# Editing a nanobody against a carboxypeptidase regulatory-like domain

Target, a carboxypeptidase regulatory-like domain-containing protein from Pirellulales (possibly just one domain): MTSRFACCVALLAAIGCGSGTSGPATYPVTGVVTLAGAPVEGAILQFTPASPDLGIAGAQATTRPDGTFDVKIELDMGKTSKQGLPPGEYKVAVTKLELAPGQTTLTKPPQNVLPPQYATTDSSPLTITVKADGENRFDFPLAK

Starting nanobody (VHH): EVQLVESGGGLVQAGGSLRLSCVASGITYFLYLRAWYRQPPGNERDWVATIHGDHTFYADSVKGRFTVSRDNAKNTLYLQMNSLEPEDTATYYCWDHHSGIWGQGTLVTVSS

Numbering is sequential along each chain rather than following an antibody scheme. All structures and binding effects here were computed, not measured.

The site combined strands, loops and a short helical stretch. Initially, the binder's CDR1 and CDR2 lay across target Ile44, Gln46, Thr95 and Leu97, while CDR3 reached target Ala119. Framework Trp47 and Asp60 met the target loop from Thr105 to Pro110, and framework Arg70 paired with target Glu74.

Every edit below was made in the binder, starting from the parent, meaning the best design up to that point.

## Tyr32→Gln and His55→Gln

Model output for this pair indicated essentially unaltered binding, so the parent stayed. In CDR1, Tyr32 had rested on target Gln46 and hydrogen-bonded to the backbone of target Ala119, whereas glutamine only grazed target Gln46 and Gln60. CDR2 position 55 was peripheral either way. The tyrosine's contacts therefore seemed dispensable.

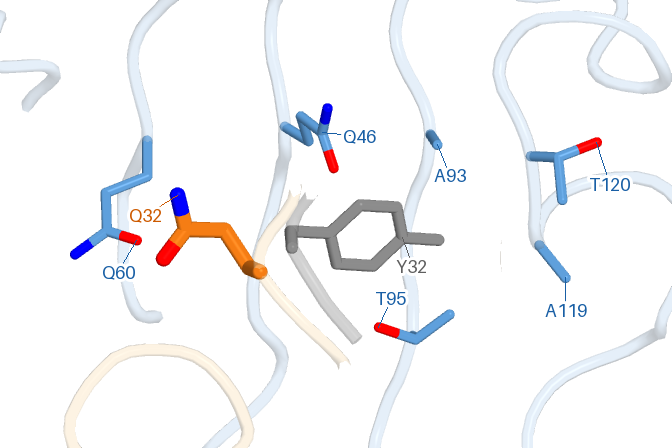
Tyr32→Gln near target Gln46, Gln60 and Ala119, with the old side chain gray, the new one orange and target residues blue. These views use one predicted model apiece and draw its polar contacts as dashes; the text goes by what most predictions agree on, which may be fewer bonds.

## Ala59→Trp

Computationally, the binder carrying Ala59→Trp bound less well than the parent and was dropped. This CDR2 alanine had just brushed target Leu106. Tryptophan reached target Thr107, and binder Trp47 and Phe57 gained contact with Leu106. However, binder Thr50 lost target Pro110 and Phe57 lost target Leu99, suggesting that the added bulk disturbed existing packing.

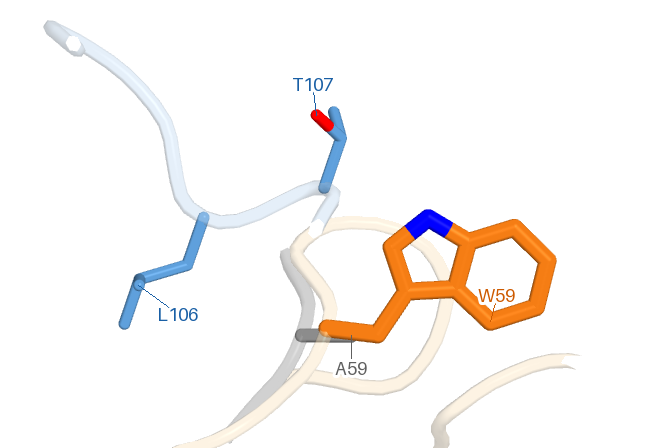
Ala59→Trp beside target Leu106 and Thr107.

## His98→Asp

Following His98→Asp, the complex showed improved predicted binding, and this variant became the parent. The CDR3 histidine had only skimmed target residues 120–122. Aspartate packed against target Thr120 and hydrogen-bonded to the side chain and backbone of target Thr121. A short carboxylate is well suited to accepting bonds from hydroxyl and backbone NH groups, which probably explained the gain.

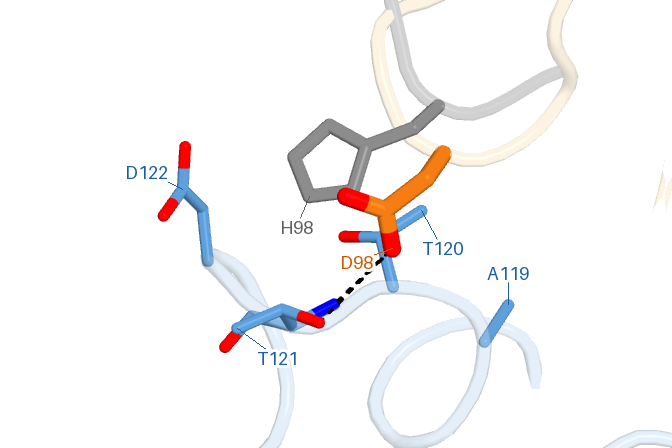
His98→Asp beside target Ala119, Thr120, Thr121 and Asp122.

## Tyr32→Ile and Asp54→Leu

The model gave about the same binding for these edits, and neither was kept. Ile32 preserved the tyrosine's packing on target Gln46 and Gln60 and added target Ile44. In CDR2, position 54 traded a glancing contact with target Gln60 for one with target Glu74, so the aspartate apparently contributed little in this parent.

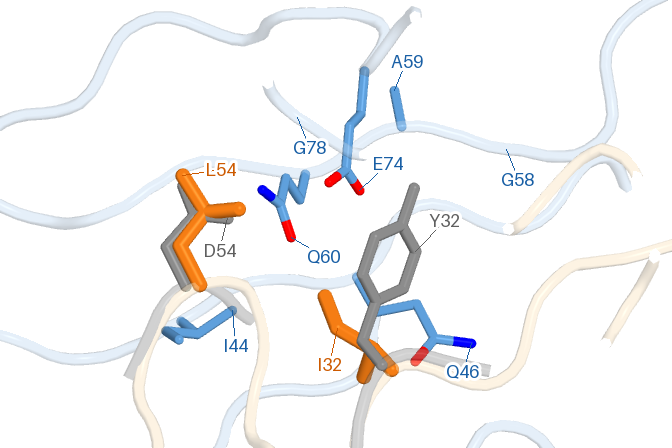
Tyr32→Ile and Asp54→Leu near target Ile44, Gln46, Gln60 and Glu74.

## Asp54→Arg, Phe57→Trp and Asp98→Thr

This variant was computed to bind unfavorably compared with the parent, which stayed. Arg54 remained marginal, and CDR2 Trp57 covered target Leu97, Leu99 and Pro110 as phenylalanine had. Thr98 still met target Thr120 but lost the hydrogen bonds to target Thr121. That was the likeliest cause, although no edit was isolated.

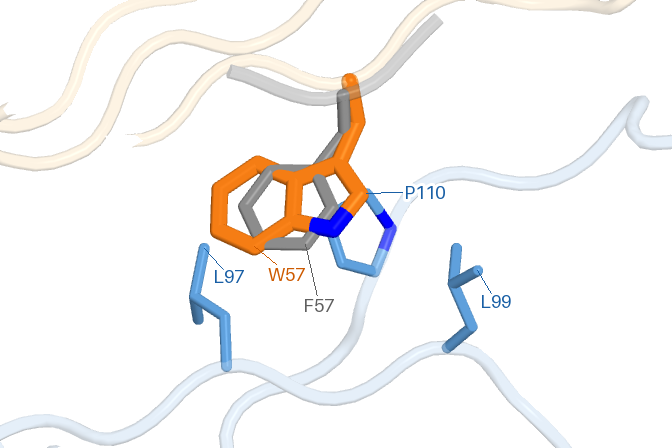
Phe57→Trp against target Leu97, Leu99 and Pro110.

## Asp54→Gly and Asp98→Val

Following these edits, predicted binding fell sharply, and both were discarded. Gly54 made no stable contact. Val98 packed on target Thr120, but its hydrocarbon side chain could not hydrogen-bond to target Thr121, and binder His97 lost target Ala119. Packing alone seemed a poor substitute for polar anchoring, though glycine's flexibility may also have hurt.

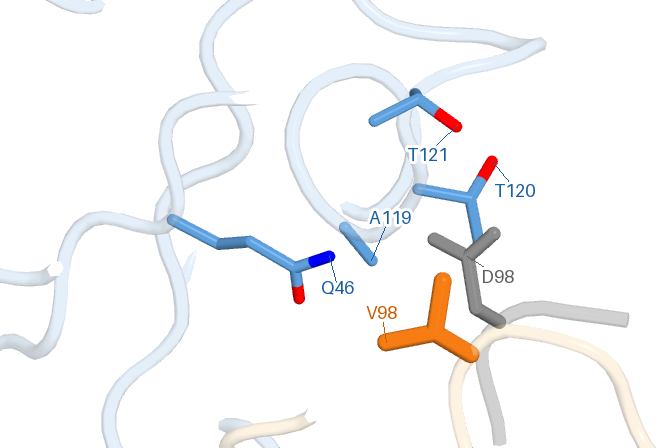
Asp98→Val near target Ala119, Thr120 and Thr121.

## Tyr29→Gln and His52→Leu

Model output for this pair pointed to impaired binding, so the parent stayed. In CDR1, Gln29 largely gave up the tyrosine's packing on target Thr48. In CDR2, Leu52 kept contact with target Ile44, Thr95 and Leu97 but lost target Lys96 and the histidine's hydrogen bond to Thr95. Either edit could have been responsible.

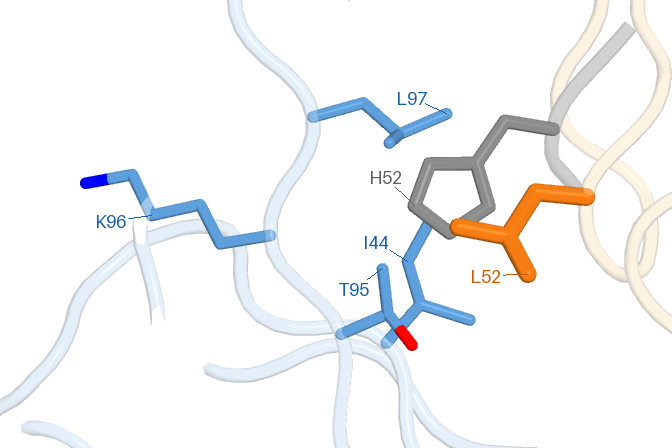
His52→Leu among target Ile44, Thr95, Lys96 and Leu97.

## Tyr32→Val and His52→Asn

Computationally, this variant bound favorably compared with the parent, and both edits were carried forward. Asn52 preserved the hydrogen bond to target Thr95 while packing on target Ile44 and Leu97. Val32 stayed against target Gln46 and added a hydrogen bond to it through its own backbone. Binder Thr28 and Phe30 also gained contacts, so the smaller side chains may together have let CDR1 settle closer.

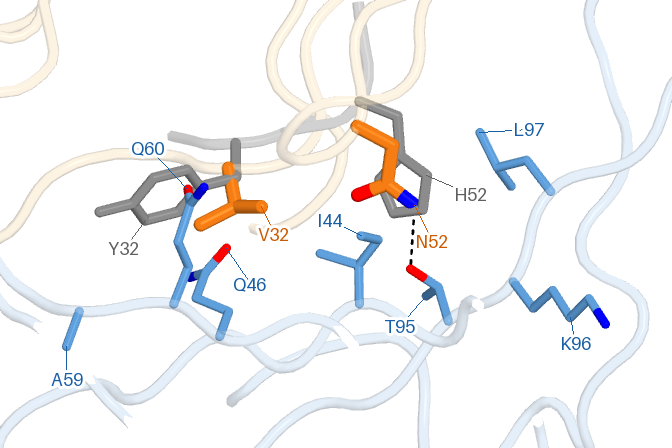
His52→Asn and Tyr32→Val near target Ile44, Gln46, Thr95 and Leu97.

## Phe30→Lys, Leu33→Thr and Phe57→Leu

With these edits, the modelled complex showed greatly impaired binding, and the parent stayed. In CDR1, Lys30 formed a salt bridge with target Glu74 but lost packing on target residues 58–60. Thr33 loosened its contact with target Leu97, and Leu57 lost target Leu97 and Leu99, keeping only Pro110. The salt bridge apparently could not offset so much lost packing.

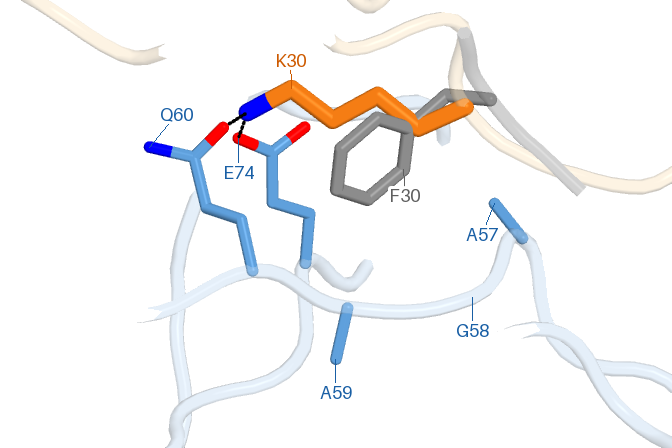
Phe30→Lys near target Ala57, Gly58, Gln60 and Glu74.

## Phe30→Gly, Leu33→Tyr and Arg34→Met

The model predicted improved binding for this CDR1 combination, which became the parent. Tyr33 spanned target Thr95 and Leu97, where leucine had packed only on Leu97. Gly30 surrendered most of the phenylalanine's contacts, and position 34 had no stable contact before or after.

Meanwhile, binder Tyr29 gained packing on target Gln46 and a backbone hydrogen bond with target Gly58, and binder Asp54 formed a salt bridge with target Lys72. Broader aromatic coverage and a rearranged loop were both plausible contributors.

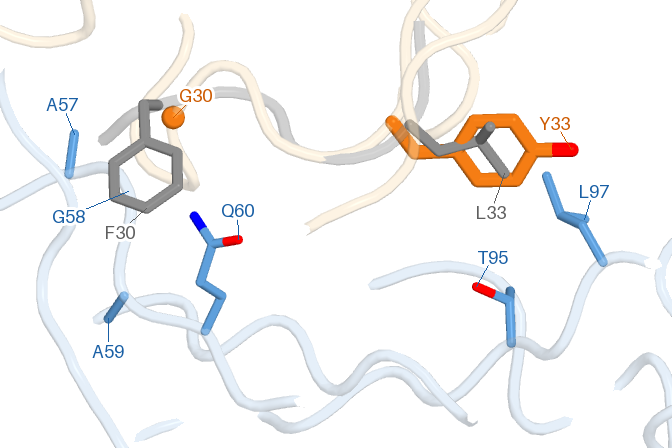
Phe30→Gly and Leu33→Tyr near target Ala57, Gly58, Thr95 and Leu97.

## Tyr33→Ser, Asn52→Arg and Asp54→Gln

This variant was computed to bind far less well than the parent and was dropped. Ser33 scarcely reached target Leu97. Gln54 lost the aspartate's salt bridge with target Lys72 and its hydrogen bond to target Thr62. Arg52 retained the bond to target Thr95 and added one to the backbone of target Ile44, but binder His55 lost its packing. The missing ring and charge probably both mattered.

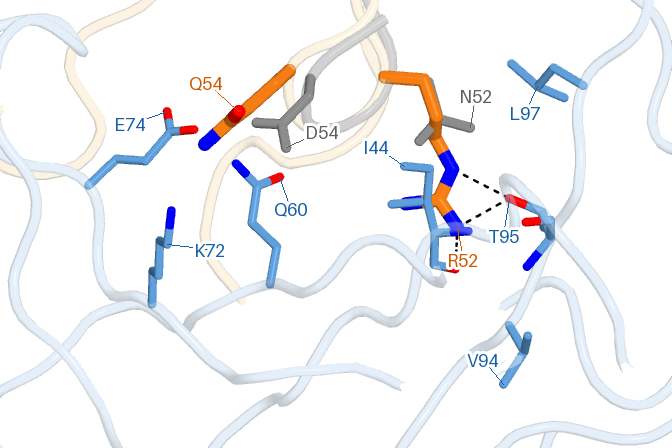
Asn52→Arg and Asp54→Gln near target Ile44, Lys72 and Thr95.

## Tyr29→Arg and Val32→Thr

Following these edits, predicted binding was roughly unchanged, and the parent stayed. Arg29 lost target Gln46 but kept packing on target Thr48 and the backbone bond with target Gly58, which needs no particular side chain. Thr32, shaped much like valine, still rested on Gln46.

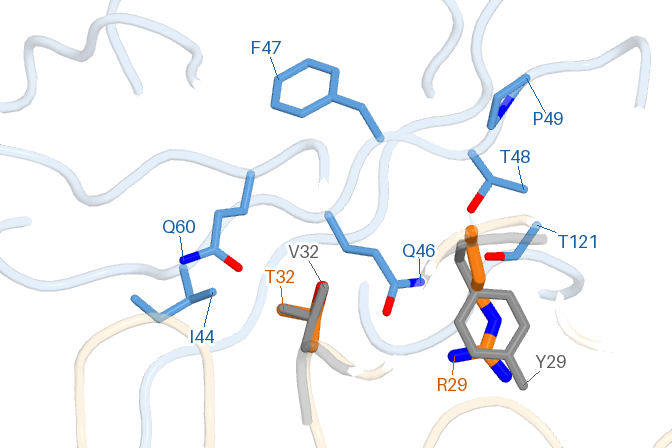
Tyr29→Arg and Val32→Thr near target Gln46 and Thr48.

## Tyr33→Leu, Asp54→Ile and Asp98→Leu

Model output for this set showed severely impaired binding, so it was discarded. Leu33 only grazed target Thr95 and Leu97. Ile54 lost the polar links to target Thr62 and Lys72, and Leu98 lost those to target Gln46 and Thr121. Binder Tyr29 also slipped off target Gln46 and Gly58. With so many losses, no single edit could be blamed.

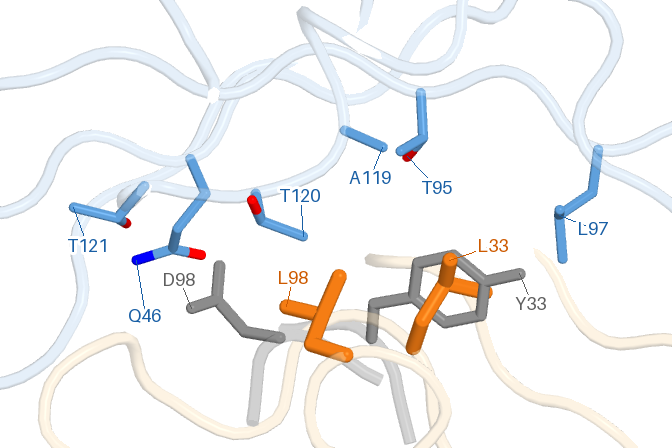
Asp98→Leu and Tyr33→Leu near target Gln46, Thr95, Leu97 and Thr121.

## Thr28→Asp

Computationally, the binder carrying Thr28→Asp bound comparably to the parent, which stayed. Both side chains merely brushed target Thr48, Pro49, Ile56 and Ala57. At this edge of CDR1, the added charge found no partner and had no apparent cost.

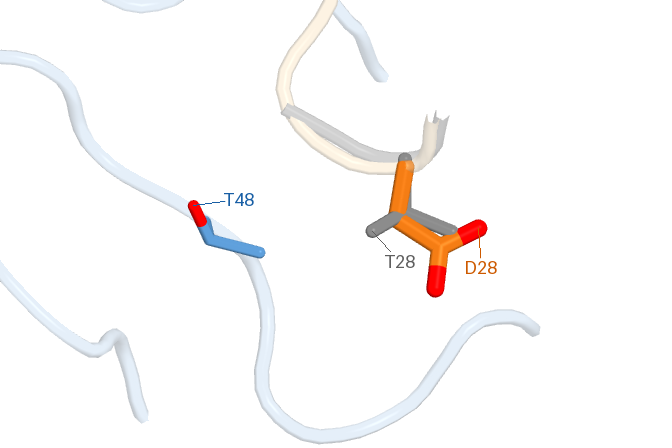
Thr28→Asp beside target Thr48.

## Val32→Thr, Phe57→Arg and Asp98→Asn

After these edits, predicted binding was far weaker, and the parent stayed. The model could not place the binder reliably, so the new contacts were unknown. Thr32 had been tolerated earlier, which cast suspicion on putting charged arginine against hydrophobic target Leu97, Leu99 and Pro110, or on neutralizing Asp98.

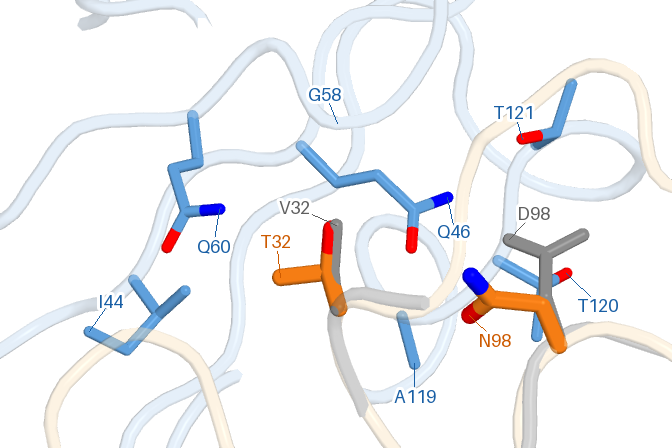
Asp98→Asn and Val32→Thr, laid onto the parent's pose near target Gln46, Thr120 and Thr121.

## Asn52→Glu and Phe57→Ile

The model gave much poorer binding for this pair, and neither edit was kept. Again, no dependable binding geometry emerged. Glutamate may have brought an unpaired charge beside target Ile44 and Leu97, and isoleucine may have covered less of the hydrophobic patch than phenylalanine, but no contacts could confirm either idea.

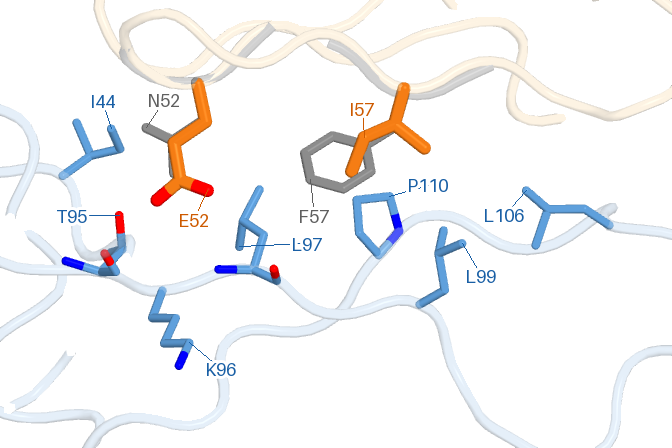
Asn52→Glu and Phe57→Ile, laid onto the parent's pose near target Ile44, Thr95, Leu97 and Pro110.

## Tyr33→Phe, Asp54→Trp and Asp98→Asn

This variant was computed to bind unfavorably compared with the parent, which stayed. Phe33 preserved packing on target Thr95 and Leu97. Trp54 lay against target Gln60 and Thr62 but lost the salt bridge and hydrogen bond. Asn98 still bonded to target Thr121, though no longer to target Gln46. The lost polar contacts seemed likelier causes than the missing tyrosine hydroxyl.

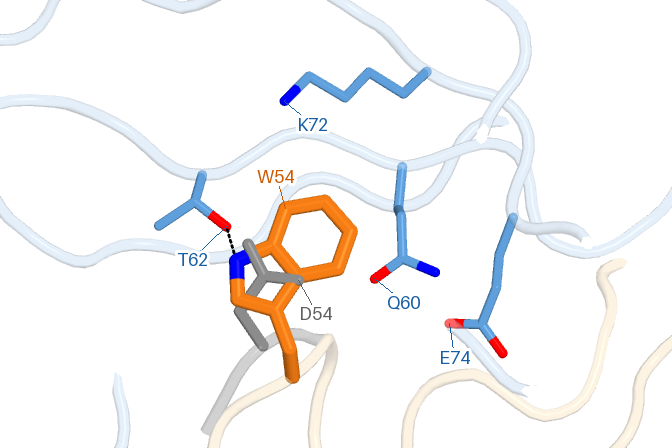
Asp54→Trp near target Gln60, Thr62, Lys72 and Glu74.

## The best design and what the target wants

The best design carried Phe30→Gly, Tyr32→Val, Leu33→Tyr, Arg34→Met, His52→Asn and His98→Asp. It had a confidently modelled interface and was predicted to bind far better than the start.

Final sequence: EVQLVESGGGLVQAGGSLRLSCVASGITYGLVYMAWYRQPPGNERDWVATINGDHTFYADSVKGRFTVSRDNAKNTLYLQMNSLEPEDTATYYCWDHDSGIWGQGTLVTVSS

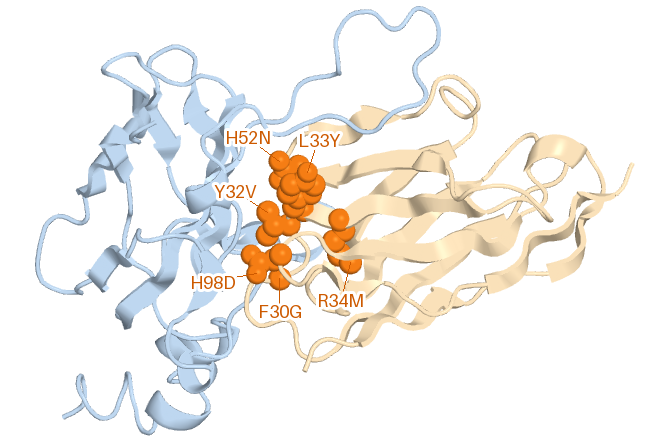
The whole final complex, with the target pale blue, the binder pale orange and side chains that differ from the start as orange spheres.

The predictions favored aromatic cover for the target's hydrophobic patch: binder Tyr33 over target Thr95 and Leu97, and binder Phe57 over target Leu97, Leu99 and Pro110. Alongside these they favored short polar side chains, with binder Asn52 bonding to target Thr95, Asp54 to target Thr62 and Lys72, and Asp98 to target Gln46 and Thr121. Only Asp98's benefit was isolated, and Asp54 appeared to matter once its salt bridge had formed. Framework Trp47, Asp60 and Arg70 also held the interface but were never edited.

Binder positions 28 and 32 tolerated change, as did 29 when arginine kept its Thr48 packing and backbone bond. The predictions disfavored tryptophan at 59 and, in combined edits, small side chains at 33, replacing Phe57, and giving up the aspartates' polar contacts for packing alone.